# Side-chain edits in a minibinder against UPF0102 protein NMB2089

The target is UPF0102 protein NMB2089 from Neisseriales.

Target sequence: MRLNHKQGEAGEDAALAFLQSQGCTLLARNWHCAYGEIDLIVKNGGMILFVEVKYRKNRQFGGVAYSISPSKLLKLQRSVEYYLQQNRLTNVPCRLDAVLIEGSRPPEWIQNITG

Starting binder: SLEEKVLREFRVRMRFQNTQFAEELKKKIRDRKKGPFSLEELIQDRLDFVRREVRRLVRLSDLEEIRENEDRSVDIFIERFEEEIRKIAARLMQ

Computed backbone of the complex, before any changes:
């Protein structure tokens, strides 16, 4: 669903451009396997970041810290495991992040959305 | 065994948490001149947080044995996680 709209694709483009400006290198985009999908996978130094891109229409009452539901986290964990095994990345540090896109405002990078 | 199932089911979760702990500790070590920190307090705070989060994940696991043995499943994960982060700490603090 996230990639079925022109606006969603633009949000992912903005998130990727932002992450690249911060020194990240793209490893995969819209990566899909039997267990689910991962929006962006990037490398930052020696760490691999699995990134959820979230698009917000407005920011009423200030920013709200992003959190991931336990059920979505389990699904993402299986997808991440599959990616790591497929690419033989058995000992690399990794993290789950989010990038929040709100209109034309600068992207907000939430590092370590699992805590 | 239940232990094998728990550790396999949450393998990526543990890697995420190991990564977070290592990065947090590295930052504390780098910033030591800004004030002292307690390694044991850092470890216990991380264990407390992760225990709560893993319990939620255990409740939602597709594996009936993990769900039906909630407390034991959480304890299995936390024991291995503590072992791993104490090894990380020993390496980084030497």
């Amino acid at each position: 669903m996230r990639l079925n709209h022109k606006q969603g694709e633009a949000g992912e483009d903005a998130a990727l451009a932002f992450l690249q400006s911060q020194g990240c290198t793209l490893l995969a985009r819209n990566w899909h396997c039997a267990y689910g999908e991962i929006d962006l996978i990037v490398k930052n130094g020696g760490m691999i970041l699995f990134v959820e891109v979230k698009y917000r229409k407005n920011r009423q009452f200030g920013g709200v810290a992003y959190s991931i539901s336990p059920s979505k986290l389990l699904k993402l964990q299986r997808s991440v495991e599959y990616y790591l095994q497929q690419n033989r990345l058995t000992n690399v540090p990794c993290r789950l992040d989010a990038v929040l896109i709100e209109g034309s405002r600068p992207p907000e990078w939430i590092q370590n959305i699992t805590g | 065994s239940l232990e094998e199932k728990v550790l396999r089911e949450f393998r990526v979760r543990m890697r995420f948490q190991n990564t977070q702990f290592a990065e947090e500790l590295k930052k504390k070590i780098r910033d030591r001149k800004k004030g002292p920190f307690s390694l044991e307090e850092l470890i216990q705070d991380r264990l407390d947080f992760v225990r709560r989060e893993v319990r939620r994940l255990v409740r939602l696991s597709d594996l009936e044995e993990i769900r039906e043995n909630e407390d034991r499943s959480v304890d299995i994960f936390i024991e291995r996680f503590e072992e791993e982060i104490r090894k990380i700490a020993a390496r980084l603090m030497q």

Every structure and change in binding described here is predicted by computation, and none is measured.

## R56K and S61T

The first variant combines R56K in binder helix 2 with S61T in the following loop, and predicted affinity rises sharply. R56 lies against target P70, whereas K56 has no stable partner; S61 grazes target L74, and T61 also grazes R78. Elsewhere, binder Q17 gains a hydrogen bond to the target's G115 backbone and binder F16 reaches target Q77, while binder Q20 loses its packing against target N112. The benefit may be indirect and cannot be assigned to either edit. Both enter the baseline, the best design so far.

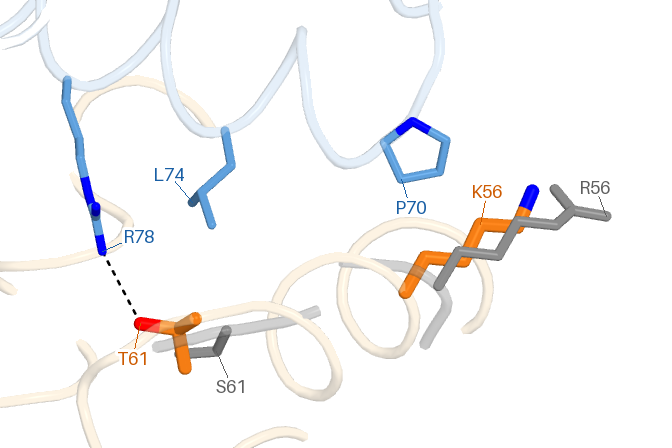
S61T and R56K, with old side chains in gray, new ones in orange, and target P70, L74 and R78 in blue. Throughout, dashed lines are the polar contacts of just the one model drawn; a bond that most other predictions lack is treated as absent in the text.

## Q17H

With Q17H in helix 1, predicted affinity falls steeply. Glutamine hydrogen-bonds to the backbone of target G115, but the histidine variant cannot be placed reliably on the target. A shorter, stiffer side chain may be unable to make that bond. Q17 stays.

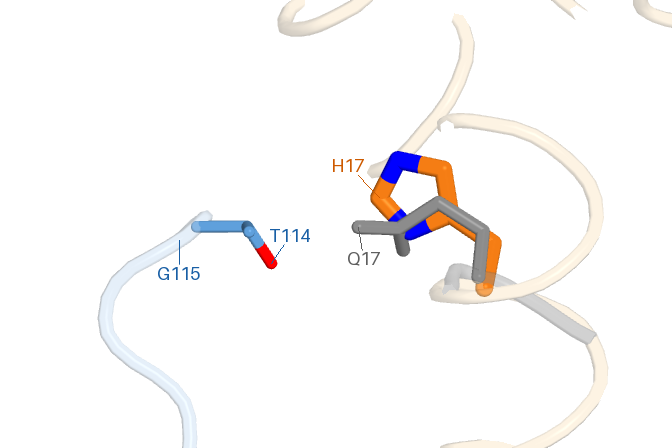
Q17H beside target T114 and G115.

## R15I

Predicted affinity rises with R15I in helix 1. Arginine hydrogen-bonds to the backbone of target L89 and T90 and rests against T90 and C94. Isoleucine keeps only the C94 contact, and binder F16 loses target Q77. These losses do not explain the gain, although a compact nonpolar group may suit the surface around C94. R15I joins the baseline.

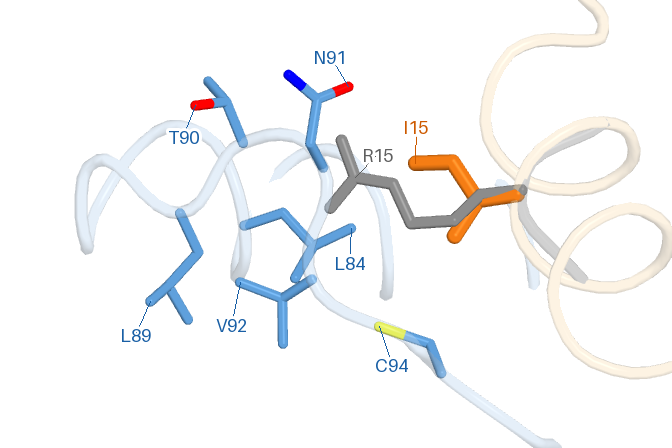
R15I with target L89, T90, C94 and their neighbors.

## T19M

T19M, also in helix 1, brings a large fall in predicted affinity. Threonine fits against target M47, P93 and C94 and hydrogen-bonds to the C94 backbone. The variant has no dependable binding arrangement, plausibly because methionine lacks the hydroxyl and needs more room. The baseline keeps T19.

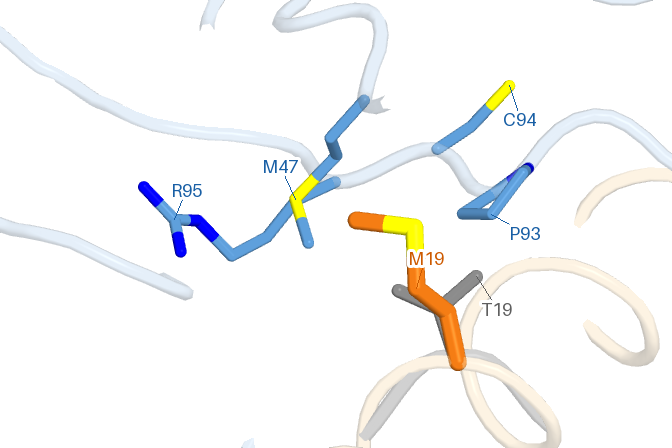
T19M laid onto the baseline pose, near target M47, P93, C94 and R95.

## R46H

Predicted affinity falls when helix 2 carries R46H. Arginine hydrogen-bonds to the backbone of target G115, while histidine, probably too short, makes no lasting contact. Binder Q17 loses its own bond to G115, suggesting that the two interactions support each other. The edit is dropped.

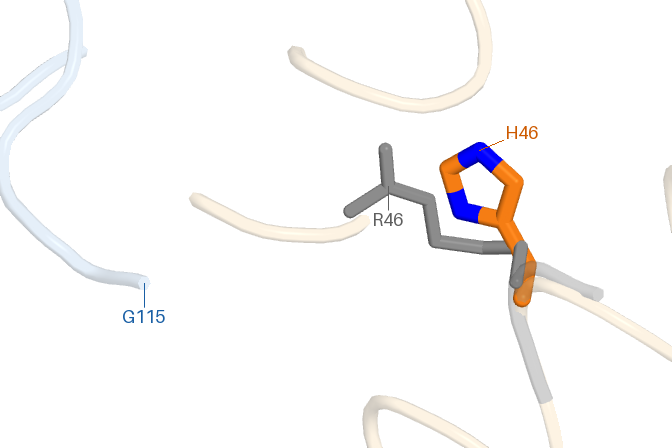
R46H next to target G115.

## R11V and L60P

Pairing R11V in helix 1 with L60P in helix 2 makes predicted affinity fall sharply. In the baseline, R11 forms a salt bridge with target E81, and L60 covers target P70 and S71. The variant's placement is uncertain. Valine removes a charge and proline can distort a helix, so either could be responsible, and neither is kept.

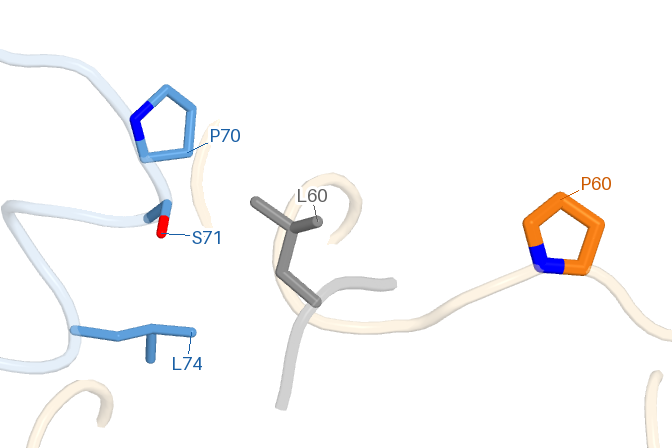
L60P superimposed on the baseline pose, with target P70, S71 and L74.

## Q17Y

Q17Y in helix 1 lowers predicted affinity greatly. Tyrosine gives up the hydrogen bond to target G115 and finds no steady partner. Binder R46 also releases G115, and binder L57 and the marginally placed K56 lose contact with target P70. New contacts from binder R13 to target Q77 and binder Q20 to target N112 do not compensate. As with histidine, a ring seems a poor substitute for glutamine's flexible side chain, which is retained.

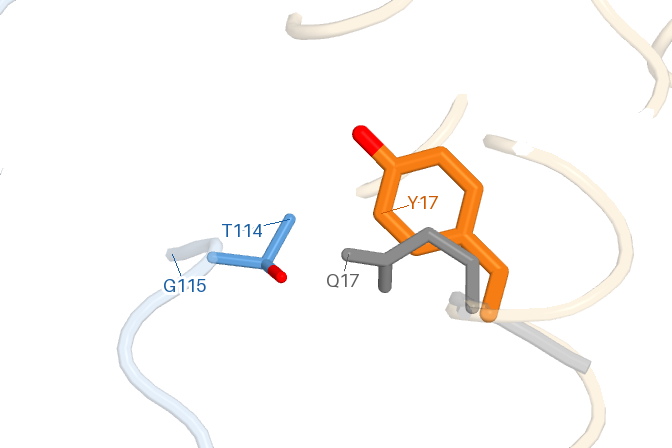
Q17Y alongside target T114 and G115.

## V12R

Predicted affinity drops steeply with V12R in helix 1. Valine nestles against Q77, V80 and E81 on a target helix, whereas the variant yields no trustworthy complex. Although arginine could in principle pair with E81, the space probably cannot hold so large a residue. V12 remains.

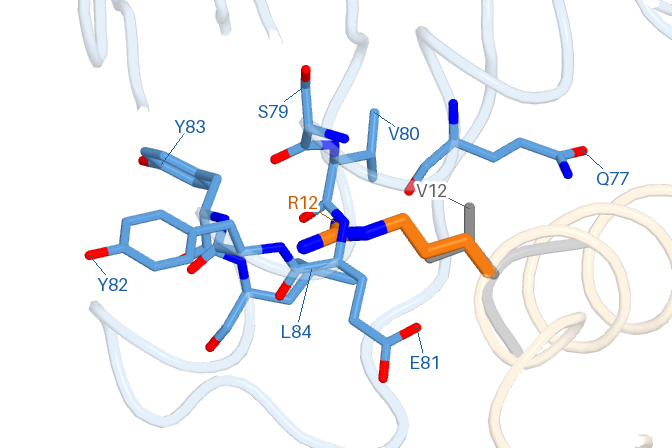
V12R overlaid on the baseline pose, with target residues including Q77, V80 and E81.

## L60A

Trimming the end of helix 2 with L60A raises predicted affinity. Leucine touches target P70 and S71; alanine touches only P70, and binder K56 loosens its contact with that proline. The contacts offer no clear explanation, though alanine favors helices and may fit more easily here. L60A is carried forward.

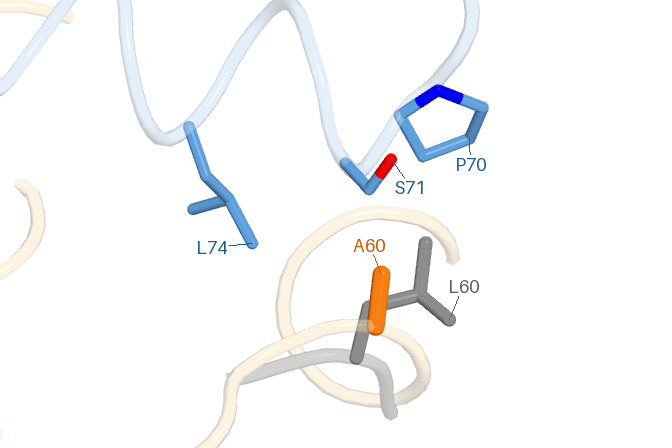
L60A facing target P70, S71 and L74.

## E9D

The helix 1 edit E9D produces a large fall in predicted affinity. Glutamate forms a salt bridge with target R78, but aspartate, one methylene shorter, holds no persistent contact. Binder D62 also loses its bridge to R78, binder R11 its packing against target E81, and binder R46 its bond to target G115. Reach appears to matter as well as charge, and E9 stays.

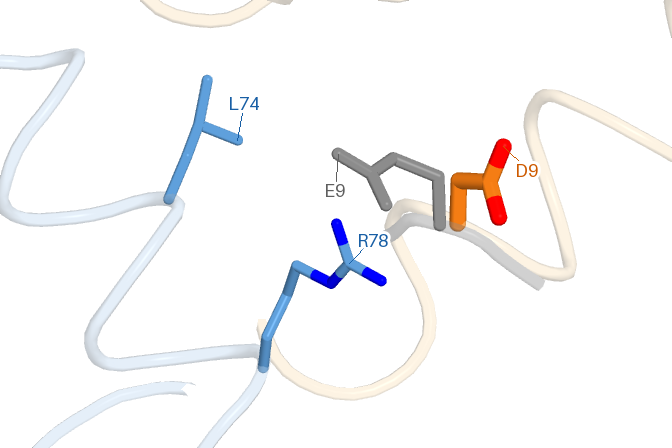
E9D near target L74 and R78.

## I15L

With I15L in helix 1, predicted affinity is essentially unchanged. Leucine preserves the contact with target C94 and adds one with N91. The position seems to accept either branched nonpolar shape, and the baseline retains isoleucine.

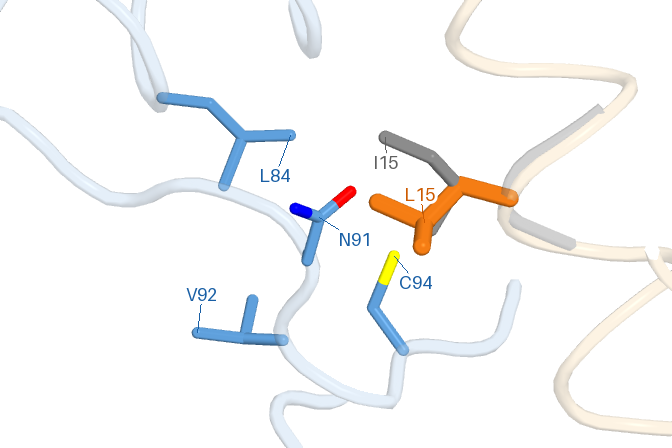
I15L among target L84, N91, V92 and C94.

## F16L and D62N

Predicted affinity falls far below the baseline when F16L in helix 1 accompanies D62N in the loop. Phenylalanine spans target V80, C94, R95, L96 and T114, of which leucine misses V80 and T114. Neutral N62 only brushes target R78, where D62 makes a salt bridge, and the bridge from binder R11 to target E81 disappears. Lost packing and lost charge pairing may both contribute. Neither edit is adopted.

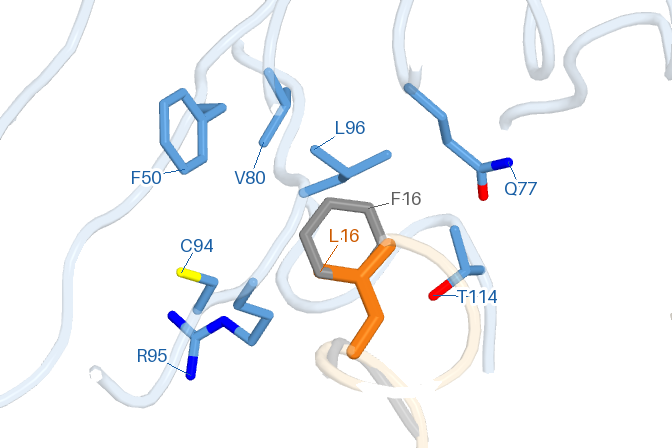
F16L with target residues including V80, C94, R95, L96 and T114.

## V12Y

V12Y in helix 1 sends predicted affinity sharply down. Valine's fit against target Q77, V80 and E81 gives way to a complex too uncertain to interpret. Tyrosine and arginine differ chemically but fare alike, which points to bulk as the shared problem. Valine is kept.

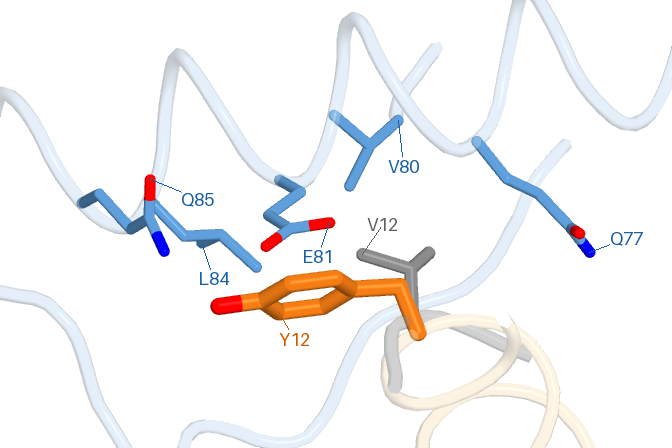
V12Y placed on the baseline pose, with target Q77, V80, E81, L84 and Q85.

## F49V

Predicted affinity falls with F49V in helix 2. The phenyl ring lies against target G115, which valine scarcely reaches, and binder R46 loses its hydrogen bond there. Glycine leaves its backbone exposed, and a broad ring probably covers it better. F49 stays.

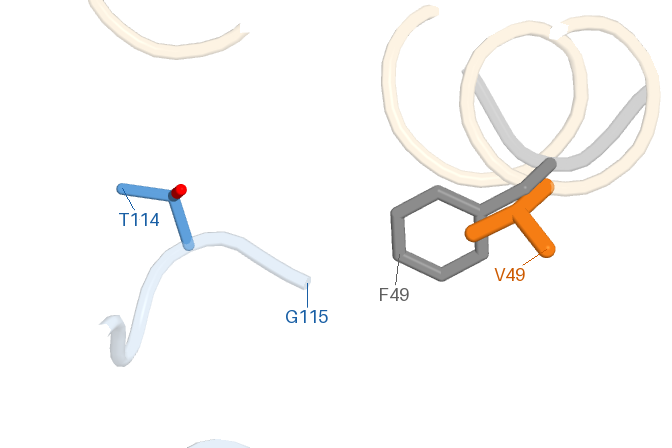
F49V beside target T114 and G115.

## F10W

F10W in helix 1 causes a steep fall in predicted affinity. Both rings contact target L74, so the local packing does not explain the result. Binder Q17 loses its bond to target G115, perhaps because the larger indole shifts the helix. The baseline is unchanged.

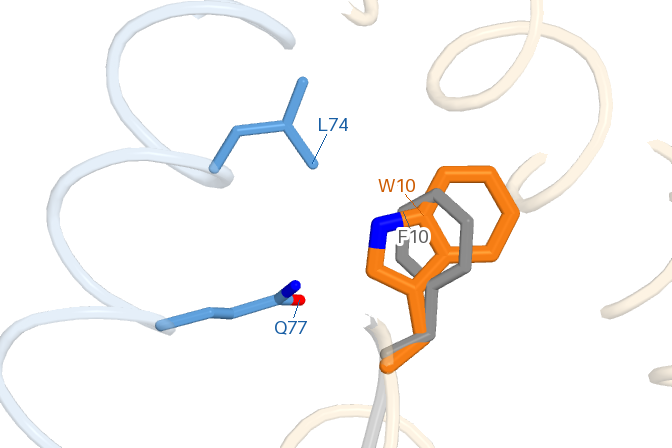
F10W with target L74 and Q77.

## F49Y and K56N

Together, F49Y and K56N in helix 2 lower predicted affinity sharply. Tyrosine maintains the contact with target G115 and adds a hydrogen bond to the T114 backbone, while asparagine settles against target P70, which lysine only skims. These added contacts leave the fall unexplained. Burying polar groups or removing a charge might be costly, but the edits cannot be separated, and both are discarded.

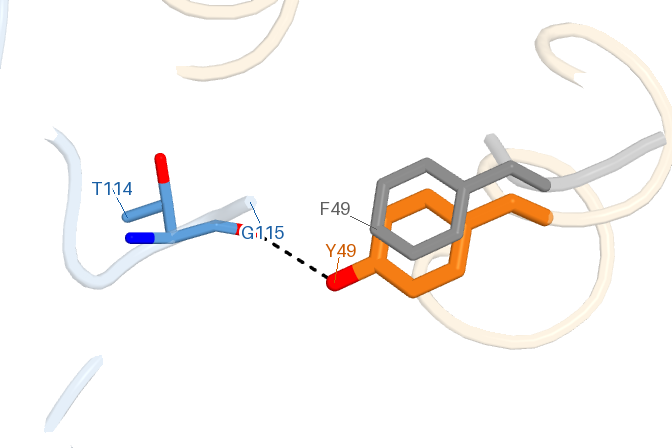
F49Y next to target T114 and G115.

## E23L and D62W

Predicted affinity falls heavily with E23L in helix 1 and D62W in the loop. Leucine, like glutamate, meets target M47, and binder F16 gains contact with target F50. Tryptophan, however, forfeits the salt bridge to target R78 without a replacement, and binder R11 loses its bridge to target E81. This echoes the D62N variant, though neither isolates position 62. Both edits are set aside.

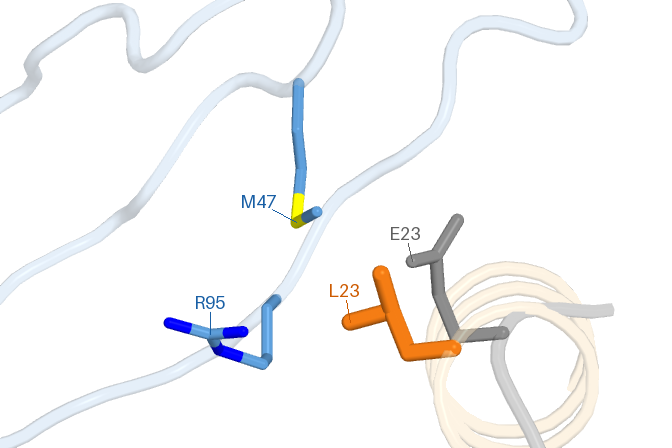
E23L near target M47 and R95.

## V12H and L57I

For V12H in helix 1 with L57I in helix 2, the fall in predicted affinity is large. In the baseline, V12 meets target Q77, V80 and E81, and L57 lies across target P70, L73 and L74. No reliable pose emerges for the variant. Crowding at position 12 would fit the earlier results, but isoleucine's branching could also disturb packing. Neither edit is retained.

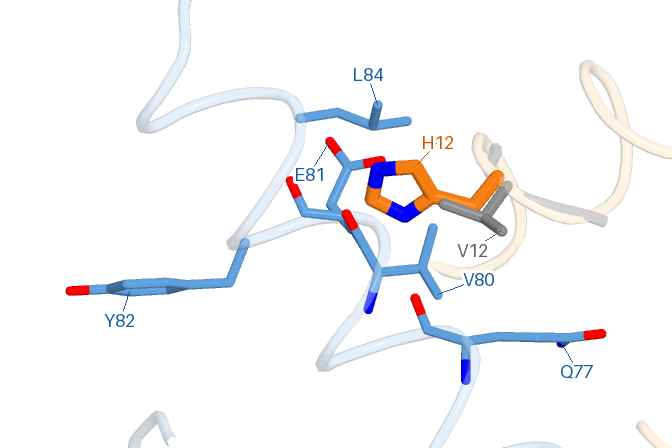
V12H laid onto the baseline pose, with target Q77, V80, E81, Y82 and L84.

## The design with R15I, R56K, L60A and S61T

The best design overall carries these four edits. Its predicted affinity is far above that of the starting binder, and its confidently modelled interface includes a hydrogen bond from binder T61 to target R78.

Final binder: SLEEKVLREFRVRMIFQNTQFAEELKKKIRDRKKGPFSLEELIQDRLDFVRREVRKLVRATDLEEIRENEDRSVDIFIERFEEEIRKIAARLMQ

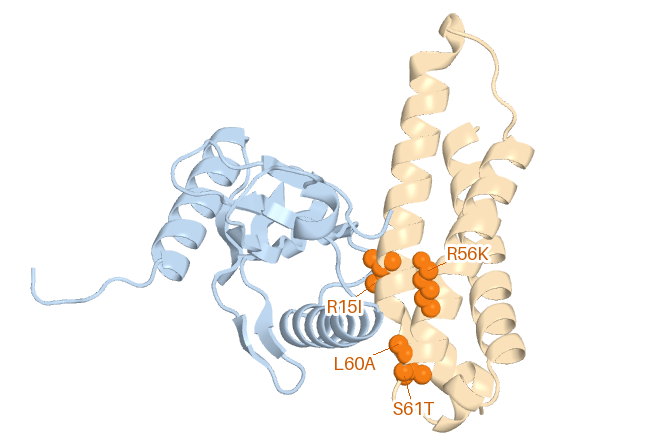
The whole final complex, with the target in pale blue, the binder in pale orange and side chains that differ from the start as orange spheres.

The predictions favor a binder with a closely fitted nonpolar center: a small valine at 12 against target Q77, V80 and E81, and phenylalanine at 10 against target L74. Binder F16 and L57 extend this surface, although neither is edited alone. At target C94, the preference is for a branched nonpolar residue at binder position 15 and a compact hydrogen-bonding threonine at 19. Alanine suffices at 60, beside target P70.

Around that center, the models favor binder Q17 and R46 bonding to the backbone of target G115, with F49 covering it. Target R78 is best matched by the full reach of glutamate at binder position 9, probably aided by D62, while target E81 pairs with binder R11. The predictions argue against added bulk at binder positions 10, 12 and 19, rings at 17, and shorter side chains at 9, 46 and 49. Less certainly, because the evidence comes from paired edits, they also disfavor proline at 60 and loss of charge at 11 or 62.